Mutating a minibinder against an alphaproteobacterial heme-binding protein

The target is a heme-binding protein from Alphaproteobacteria.

Target sequence: MRNLIMALLCLTAAPAHAEGFALRDLAAVAASAGTALGFGFVSRAAPERLTLICTTCEGAPMVDLLLGRQTDGTEERVRAGRTSMAQLEAICRERSPDCRLSGLSVAPAVGWATTYGVGSSAGATAIILRGGDLLTIRALAGSREAAARQVEILARTVAPRIVGR

Starting binder sequence: MSELEKIAFELADEIKELNKKYLEGKITEKEVLEKAEEIYEKYVKKAEELGLDAEKVLKIFRRIFEFYVIQGDDVDPDEYYWLLLVGFKKL

The predicted pose of the binder on its target:
Amino acid sequence: MRNLIMALLCLTAAPAHAEGFALRDLAAVAASAGTALGFGFVSRAAPERLTLICTTCEGAPMVDLLLGRQTDGTEERVRAGRTSMAQLEAICRERSPDCRLSGLSVAPAVGWATTYGVGSSAGATAIILRGGDLLTIRALAGSREAAARQVEILARTVAPRIVGR
Amino acid sequence: MSELEKIAFELADEIKELNKKYLEGKITEKEVLEKAEEIYEKYVKKAEELGLDAEKVLKIFRRIFEFYVIQGDDVDPDEYYWLLLVGFKKL
């Protein structure tokens, strides 16, 4: 009985940080995401995907958040500094030659954001990783600056609830 | 969300699933185009039965589908125009 109690305590004391994100149901952040993006945004929510659109805003901007998994070692290499922001930018530029990349402050997660042109529109993407959990924030807007702003807003205001401490 | 937006998302989801089957080799190009026409007709009719502007539904759908294509969401960018052109011909 004492060994079972010790084993249970050890199992319950296992680092929760290895489990990744604190929140895995994006419906829980739909209202706050809409408020953060501003008037006119409406949402469609599912546990793994939250989509927001403003059809009445200039450029009819659209943003989503996606929950997934990424366990290919990228998170570990980025956290350790073995994959640099320049290397990640080079990968993005293979797909979109005008891609620009910057790091994100999303501790304890690691993350970065990109912007790129899409026809006459622009896109932005944030990638946020913790413990094998992946949060992707994507925006399509009338300009690179607008798409980047929408991704930055959600990365600053919503991602912390998802990532946790 | 308005009824226009709900119908447009439903249409976009069905076209995305159809395109995914095509990319996976489960249906032919002829089959994807025939099925796309059926799906577009269904949603144009649904919009009209609800008294909605079908042209507005298709414009919102185009925006959603562009988002799916651009973000690599199981839609091939090279097939993007083809699927949209089929939809707009029904207007």

All structures and effects here come from computational prediction, and real binding may differ.

The first design changed binder Phe67 to Trp, Ile70 to Ala and Gln71 to Asn. Phe67 had rested against target Met62, Val63, Asp64 and Leu140, and Ile70 against Val118 and Leu140, while Gln71 made a backbone hydrogen bond with Arg138. With these mutations, the predicted complex was weaker. The binder could not be placed reliably, so the cause was unclear, though enlarging one packed side chain while shortening two others could have spoiled the fit.

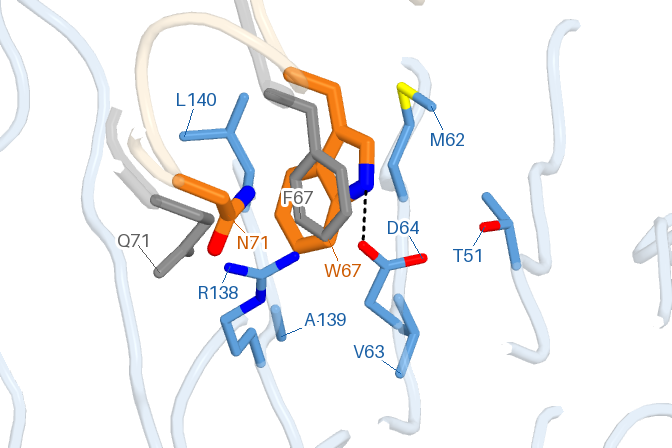
Phe67 to Trp and Gln71 to Asn near target Met62, Arg138 and Leu140, with old side chains in gray, new ones in orange and target residues in blue. Throughout, dashed lines are the polar contacts of just the one model drawn; the description keeps to bonds found in a majority of the models.

Again from the starting sequence, binder Ile64 went to Leu, Gln71 to Tyr and Asp73 to Val. The old residues had touched target Met62, Arg138 and Arg49 respectively, the last through a salt bridge. This variant's predicted affinity decreased. It too lacked a trustworthy binding position. Valine cannot form a salt bridge, but no single mutation could be blamed.

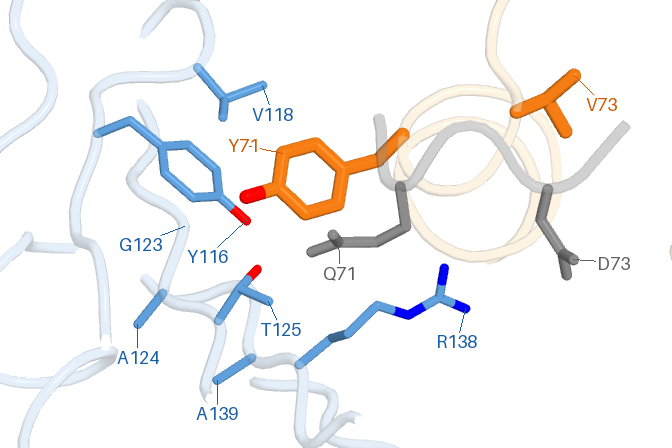
Gln71 to Tyr and Asp73 to Val, laid onto the earlier pose, near target Tyr116, Val118 and Arg138.

Next, binder Gln71, which lay against target Arg138, was changed to Met alone. Binding was predicted to improve. Met71 kept both the packing and the backbone hydrogen bond, so the contacts did not explain the gain. Possibly a flexible, nonpolar side chain suited the hydrocarbon stretch of the arginine better than an amide did. This became the parent sequence, the basis for further mutation and comparison.

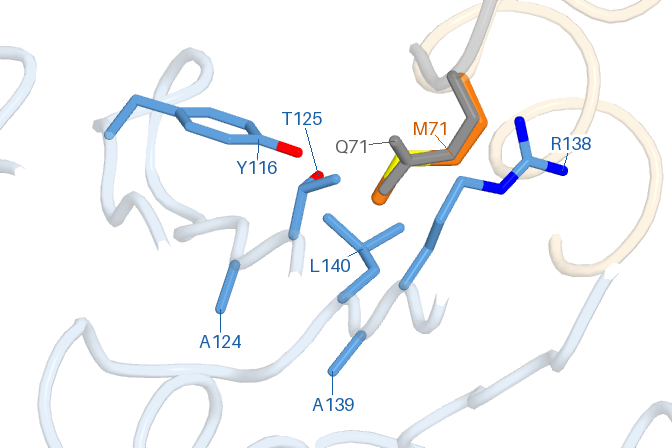
Gln71 to Met beside target Tyr116, Arg138 and Leu140.

Binder Phe9, in the first helix, was then changed to Leu. Its ring had covered target Arg44, Thr51 and Ile53. The prediction amounted to a setback. Leu9 retained only Arg44, now with a backbone hydrogen bond. Binder Ile64 picked up target Ile53, but Phe67 lost target Val63. In this setting, the smaller side chain probably covered too little of the target's strands.

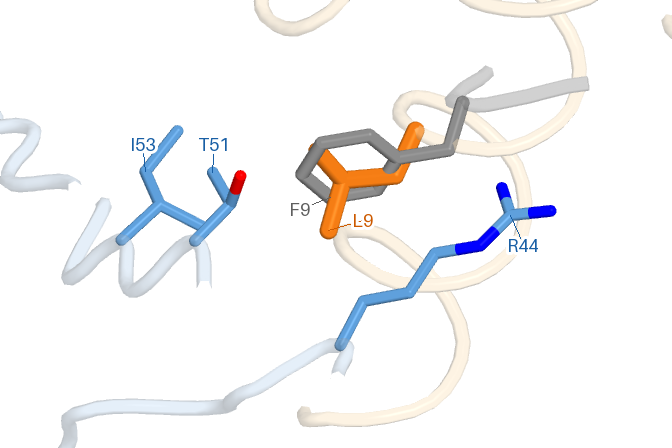
Phe9 to Leu with target Arg44, Thr51 and Ile53.

Binder Tyr68, in the third helix, only grazed target Arg44 and Arg49 in the parent sequence. When Tyr68 to Glu was introduced, the modelled complex was tighter. Glu68 formed a salt bridge with Arg49, while binder Asp73 gave up its own. Position 68 was perhaps the better place from which to meet that positive charge. Glu68 joined Met71 in the parent sequence.

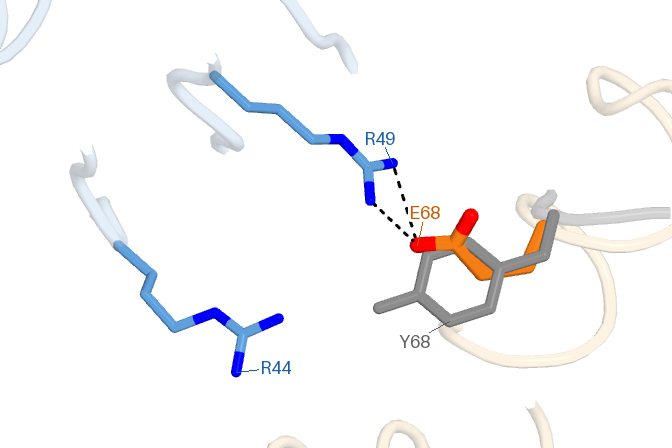
Tyr68 to Glu facing target Arg44 and Arg49.

The next design changed binder Phe9, still lying over target Arg44, Thr51 and Ile53, to Trp. Computed affinity fell below that of the parent sequence. Trp9 held on to Arg44 and Thr51 but traded Ile53 for Met62. Since both a smaller and a larger side chain had lost Ile53, fit against that residue may have mattered more than bulk.

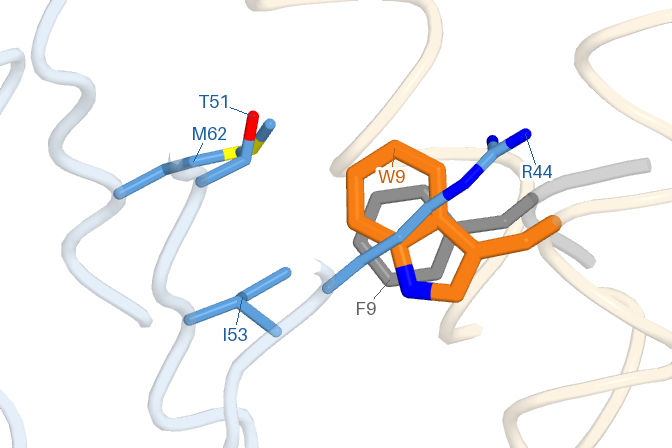
Phe9 to Trp among target Arg44, Thr51, Ile53 and Met62.

Binder Lys16 sat close to target Arg49, one positive charge beside another, and was mutated to Glu. The predicted binding weakened. Glu16 only brushed Arg49 and made no salt bridge, although binder Met71 gained contact with target Tyr116. These contacts left the loss unexplained, but reversing an apparently repulsive charge had not helped.

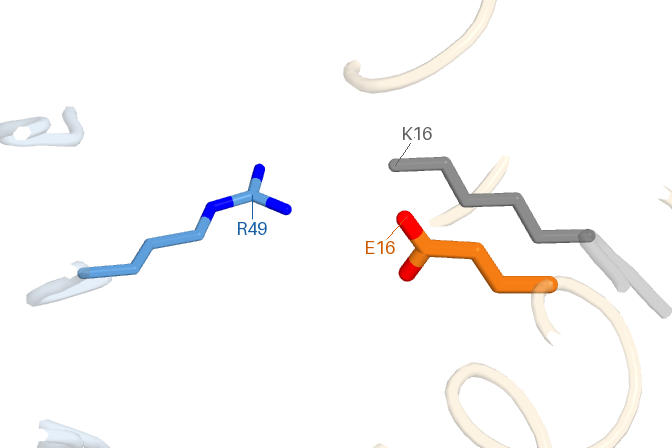
Lys16 to Glu near target Arg49.

Binder Tyr40, in the second helix, had no consistent contact with the target and was changed to Lys. This came out as a neutral change in the prediction. Lys40 also stayed clear of the target, which probably explained the indifference, though Met71 again reached target Tyr116. The mutation was not kept.

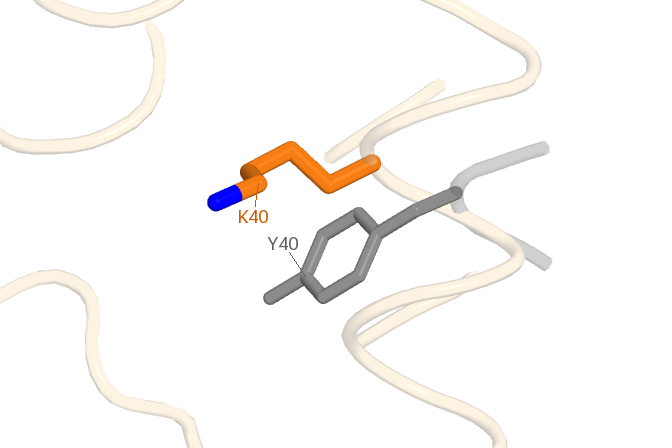
Tyr40 to Lys, with no target residue close enough to be drawn.

Binder Arg63 hydrogen bonded to the backbone of target Gly59 and Ala60, in a loop. When Arg63 to Ala was introduced, the predicted complex was much weaker. Ala63 made only glancing contact with target Thr55 and Met62. Binder Ile64 also lost Met62, while Glu68 added packing against Arg49. Arginine can reach out and donate hydrogen bonds to exposed backbone carbonyls, and losing that anchor likely caused the drop.

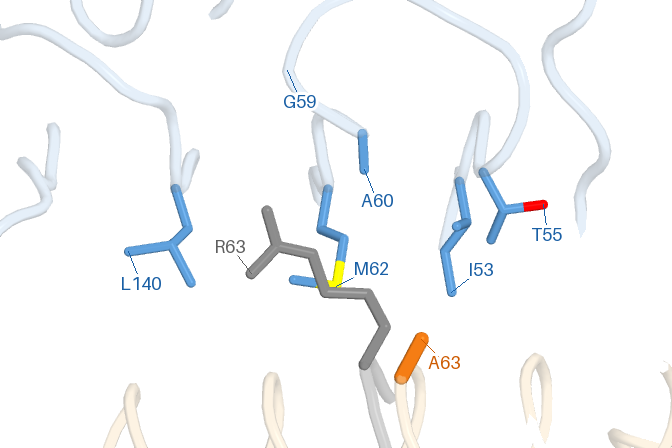
Arg63 to Ala near target Thr55, Gly59, Ala60 and Met62.

Another design combined binder Phe9 to Leu, Ile60 to Phe and Asp73 to Gly. Phe9 had covered target Arg44, Thr51 and Ile53, Ile60 had touched Thr55, and Asp73 no longer had a regular partner. The variant's expected affinity fell sharply. Leu9 touched Arg44 and Ile53, Phe60 spanned Ile53 and Thr55, and Gly73 skimmed Arg138. Binder Arg63 and Met71 even gained contacts, so the size of the loss was not obvious from the interface. Glycine might have loosened the helix, but that was not tested separately.

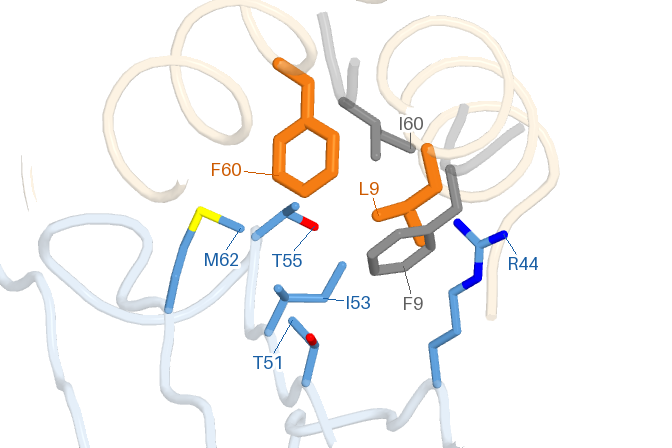
Phe9 to Leu and Ile60 to Phe around target Arg44, Thr51, Ile53 and Thr55.

Binder Ala8 to Val, Phe9 to Leu and Tyr22 to Phe were then tried together, all in the first helix. Of the old residues, only Phe9 had steadily touched the target, at Arg44, Thr51 and Ile53. Predicted binding improved greatly, and the binder shifted its position. Val8 now lay against target Ile53 and Thr55, Leu9 moved onto Val42, Ser43 and Arg44, and Phe22 stayed out of the interface. Binder Leu4 reached target Thr55, and Lys16 hydrogen bonded to Thr51. Lost in exchange were the contacts of binder Met1 with Arg44, Glu5 with Thr55 and Ile70 with Val118.

Leu9 had fared poorly alone, so context evidently mattered. Plausibly, Val8 took over Ile53 and let the leucine settle further along the surface, though neither Val8 nor Phe22 was tested by itself. All three mutations entered the parent sequence.

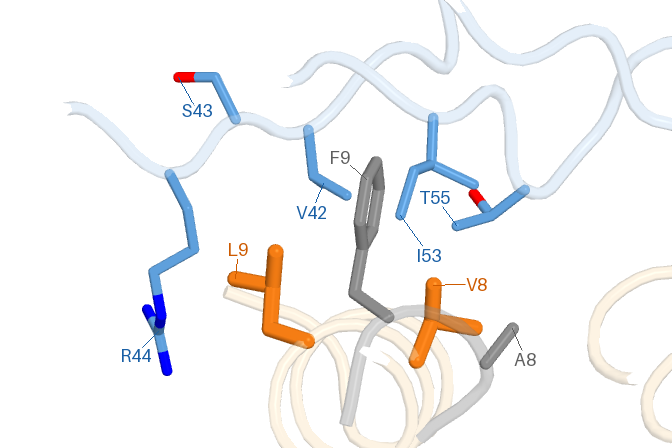
Phe9 to Leu and Ala8 to Val, with the old binder laid onto the new pose, against target Val42, Ser43, Arg44, Ile53 and Thr55.

From there, binder Lys16 went to Glu, Ile60 to Phe and Val75 to Gly. Lys16 had been hydrogen bonded to target Thr51 near Arg49, Ile60 had touched Thr55, and Val75 had just reached Arg95. The computed result was a setback. Glu16 did form a salt bridge with Arg49 but no longer held Thr51, Phe60 spread over Ile53, Thr55 and Ala60, and Gly75 left the target. The binder moved, with Val8 losing target Thr55 and Leu9 trading Val42 for Ile53. The new contacts apparently did not make up for the disturbed first helix.

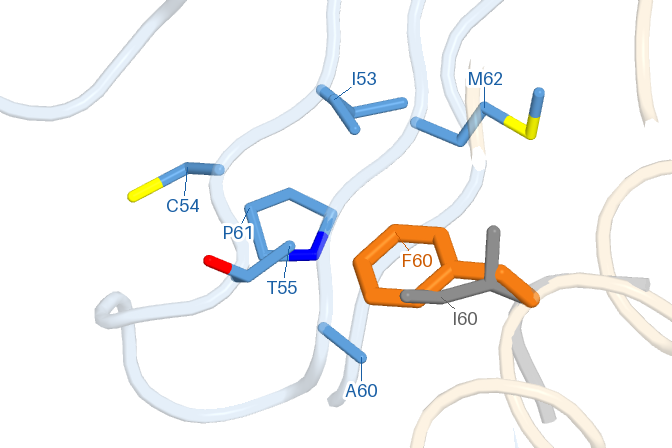
Ile60 to Phe, with the old binder laid onto the new pose, near target Ile53, Thr55 and Ala60.

Binder Glu68 had a salt bridge with target Arg49 and also touched Met62. When Glu68 to Leu was introduced, the modelled complex was far weaker. Leu68 found no lasting partner, and the binder shifted, separating Val8, Leu9 and Lys16 from their contacts with target Thr55, Val42 and Thr51. With Glu outperforming both Tyr and Leu, the negative charge probably helped hold the whole binder in register.

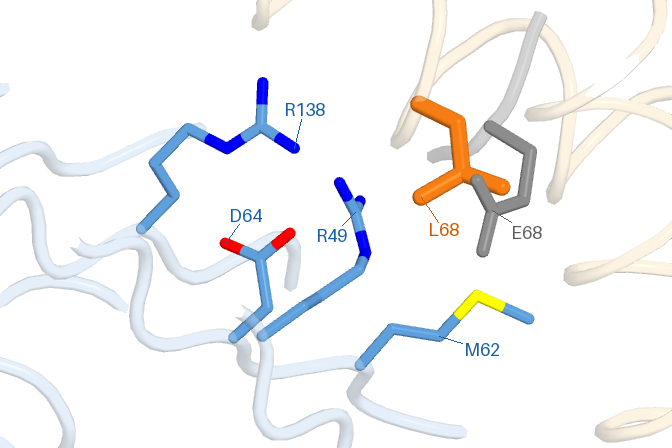
Glu68 to Leu near target Arg49, Met62, Asp64 and Arg138.

Binder Lys16 to Glu and Ile60 to Phe were also combined with Glu55 to Lys. Lys16 had held target Thr51 and Ile60 had touched Thr55, while binder Glu55 had no regular contact. This variant's predicted affinity dropped steeply. Glu16 touched Arg49 without a salt bridge, Phe60 again covered Ile53, Thr55 and Ala60, and Lys55 stayed clear. The binder shifted, again costing Val8 and Leu9 their hold on Thr55 and Val42. Binder Glu68 gained a salt bridge with target Arg138 but came near the negative Asp64. The altered seating probably hurt, though the mutations' shares could not be separated.

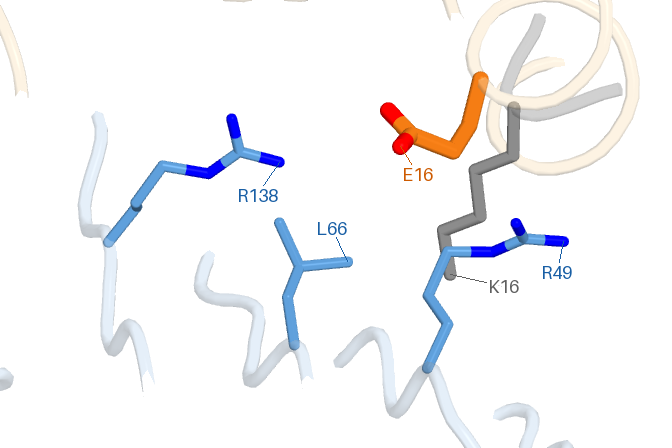
Lys16 to Glu, with the old binder laid onto the new pose, near target Arg49, Leu66 and Arg138.

Binder Phe67 to Trp was then tested alone. Phe67 had nestled among target Met62, Val63, Asp64, Arg138, Ala139 and Leu140. Binding was predicted to weaken greatly, and no dependable bound arrangement emerged. The larger indole ring likely did not fit this site, which could also account for the first design's result.

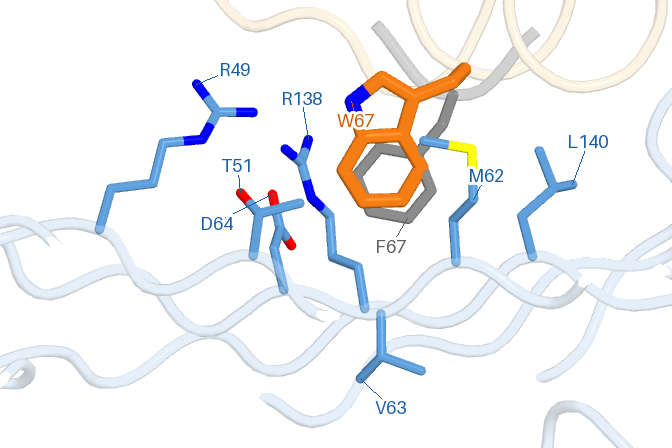
Phe67 to Trp among target Met62, Val63, Asp64, Arg138 and Leu140.

The best design overall carried Ala8 to Val, Phe9 to Leu, Tyr22 to Phe, Tyr68 to Glu and Gln71 to Met. It had a confidently modelled interface and was predicted to bind far better than the starting binder.

Best sequence: MSELEKIVLELADEIKELNKKFLEGKITEKEVLEKAEEIYEKYVKKAEELGLDAEKVLKIFRRIFEFEVIMGDDVDPDEYYWLLLVGFKKL

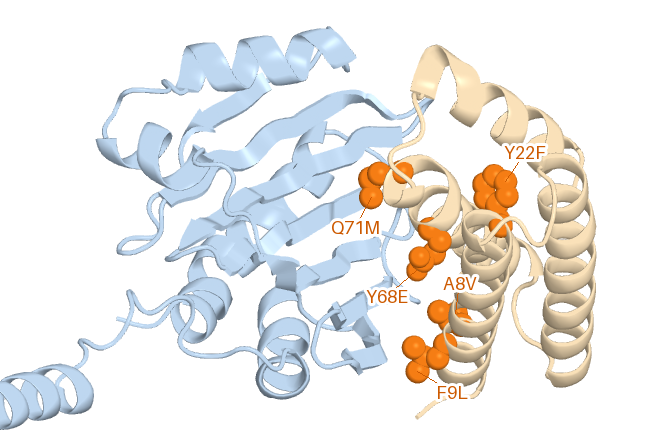
The whole final complex, with the target in pale blue, the binder in pale orange and side chains that differ from the start as orange spheres.

For this target, the predictions favored a binder whose third helix offers Arg63 to the backbone of target Gly59 and Ala60, Phe67 to the patch around Met62 and Leu140, and an acidic residue at 68 to Arg49. Flexible, nonpolar Met was preferred to Gln at 71, where it ended up against target Leu140. On the first helix, they favored modest hydrophobic side chains, Val8 together with Leu9, over target Val42, Arg44, Ile53 and Thr55. Binder Asp13 paired with target Arg44, and Lys16 with Thr51.

The predictions argued against Trp at binder positions 9 or 67, Leu9 on its own, shortening Arg63 and removing the charge at 68. Glu16 lost ground in every design containing it, despite the nearby target arginine. So did Phe60, although it was only ever tried alongside other mutations.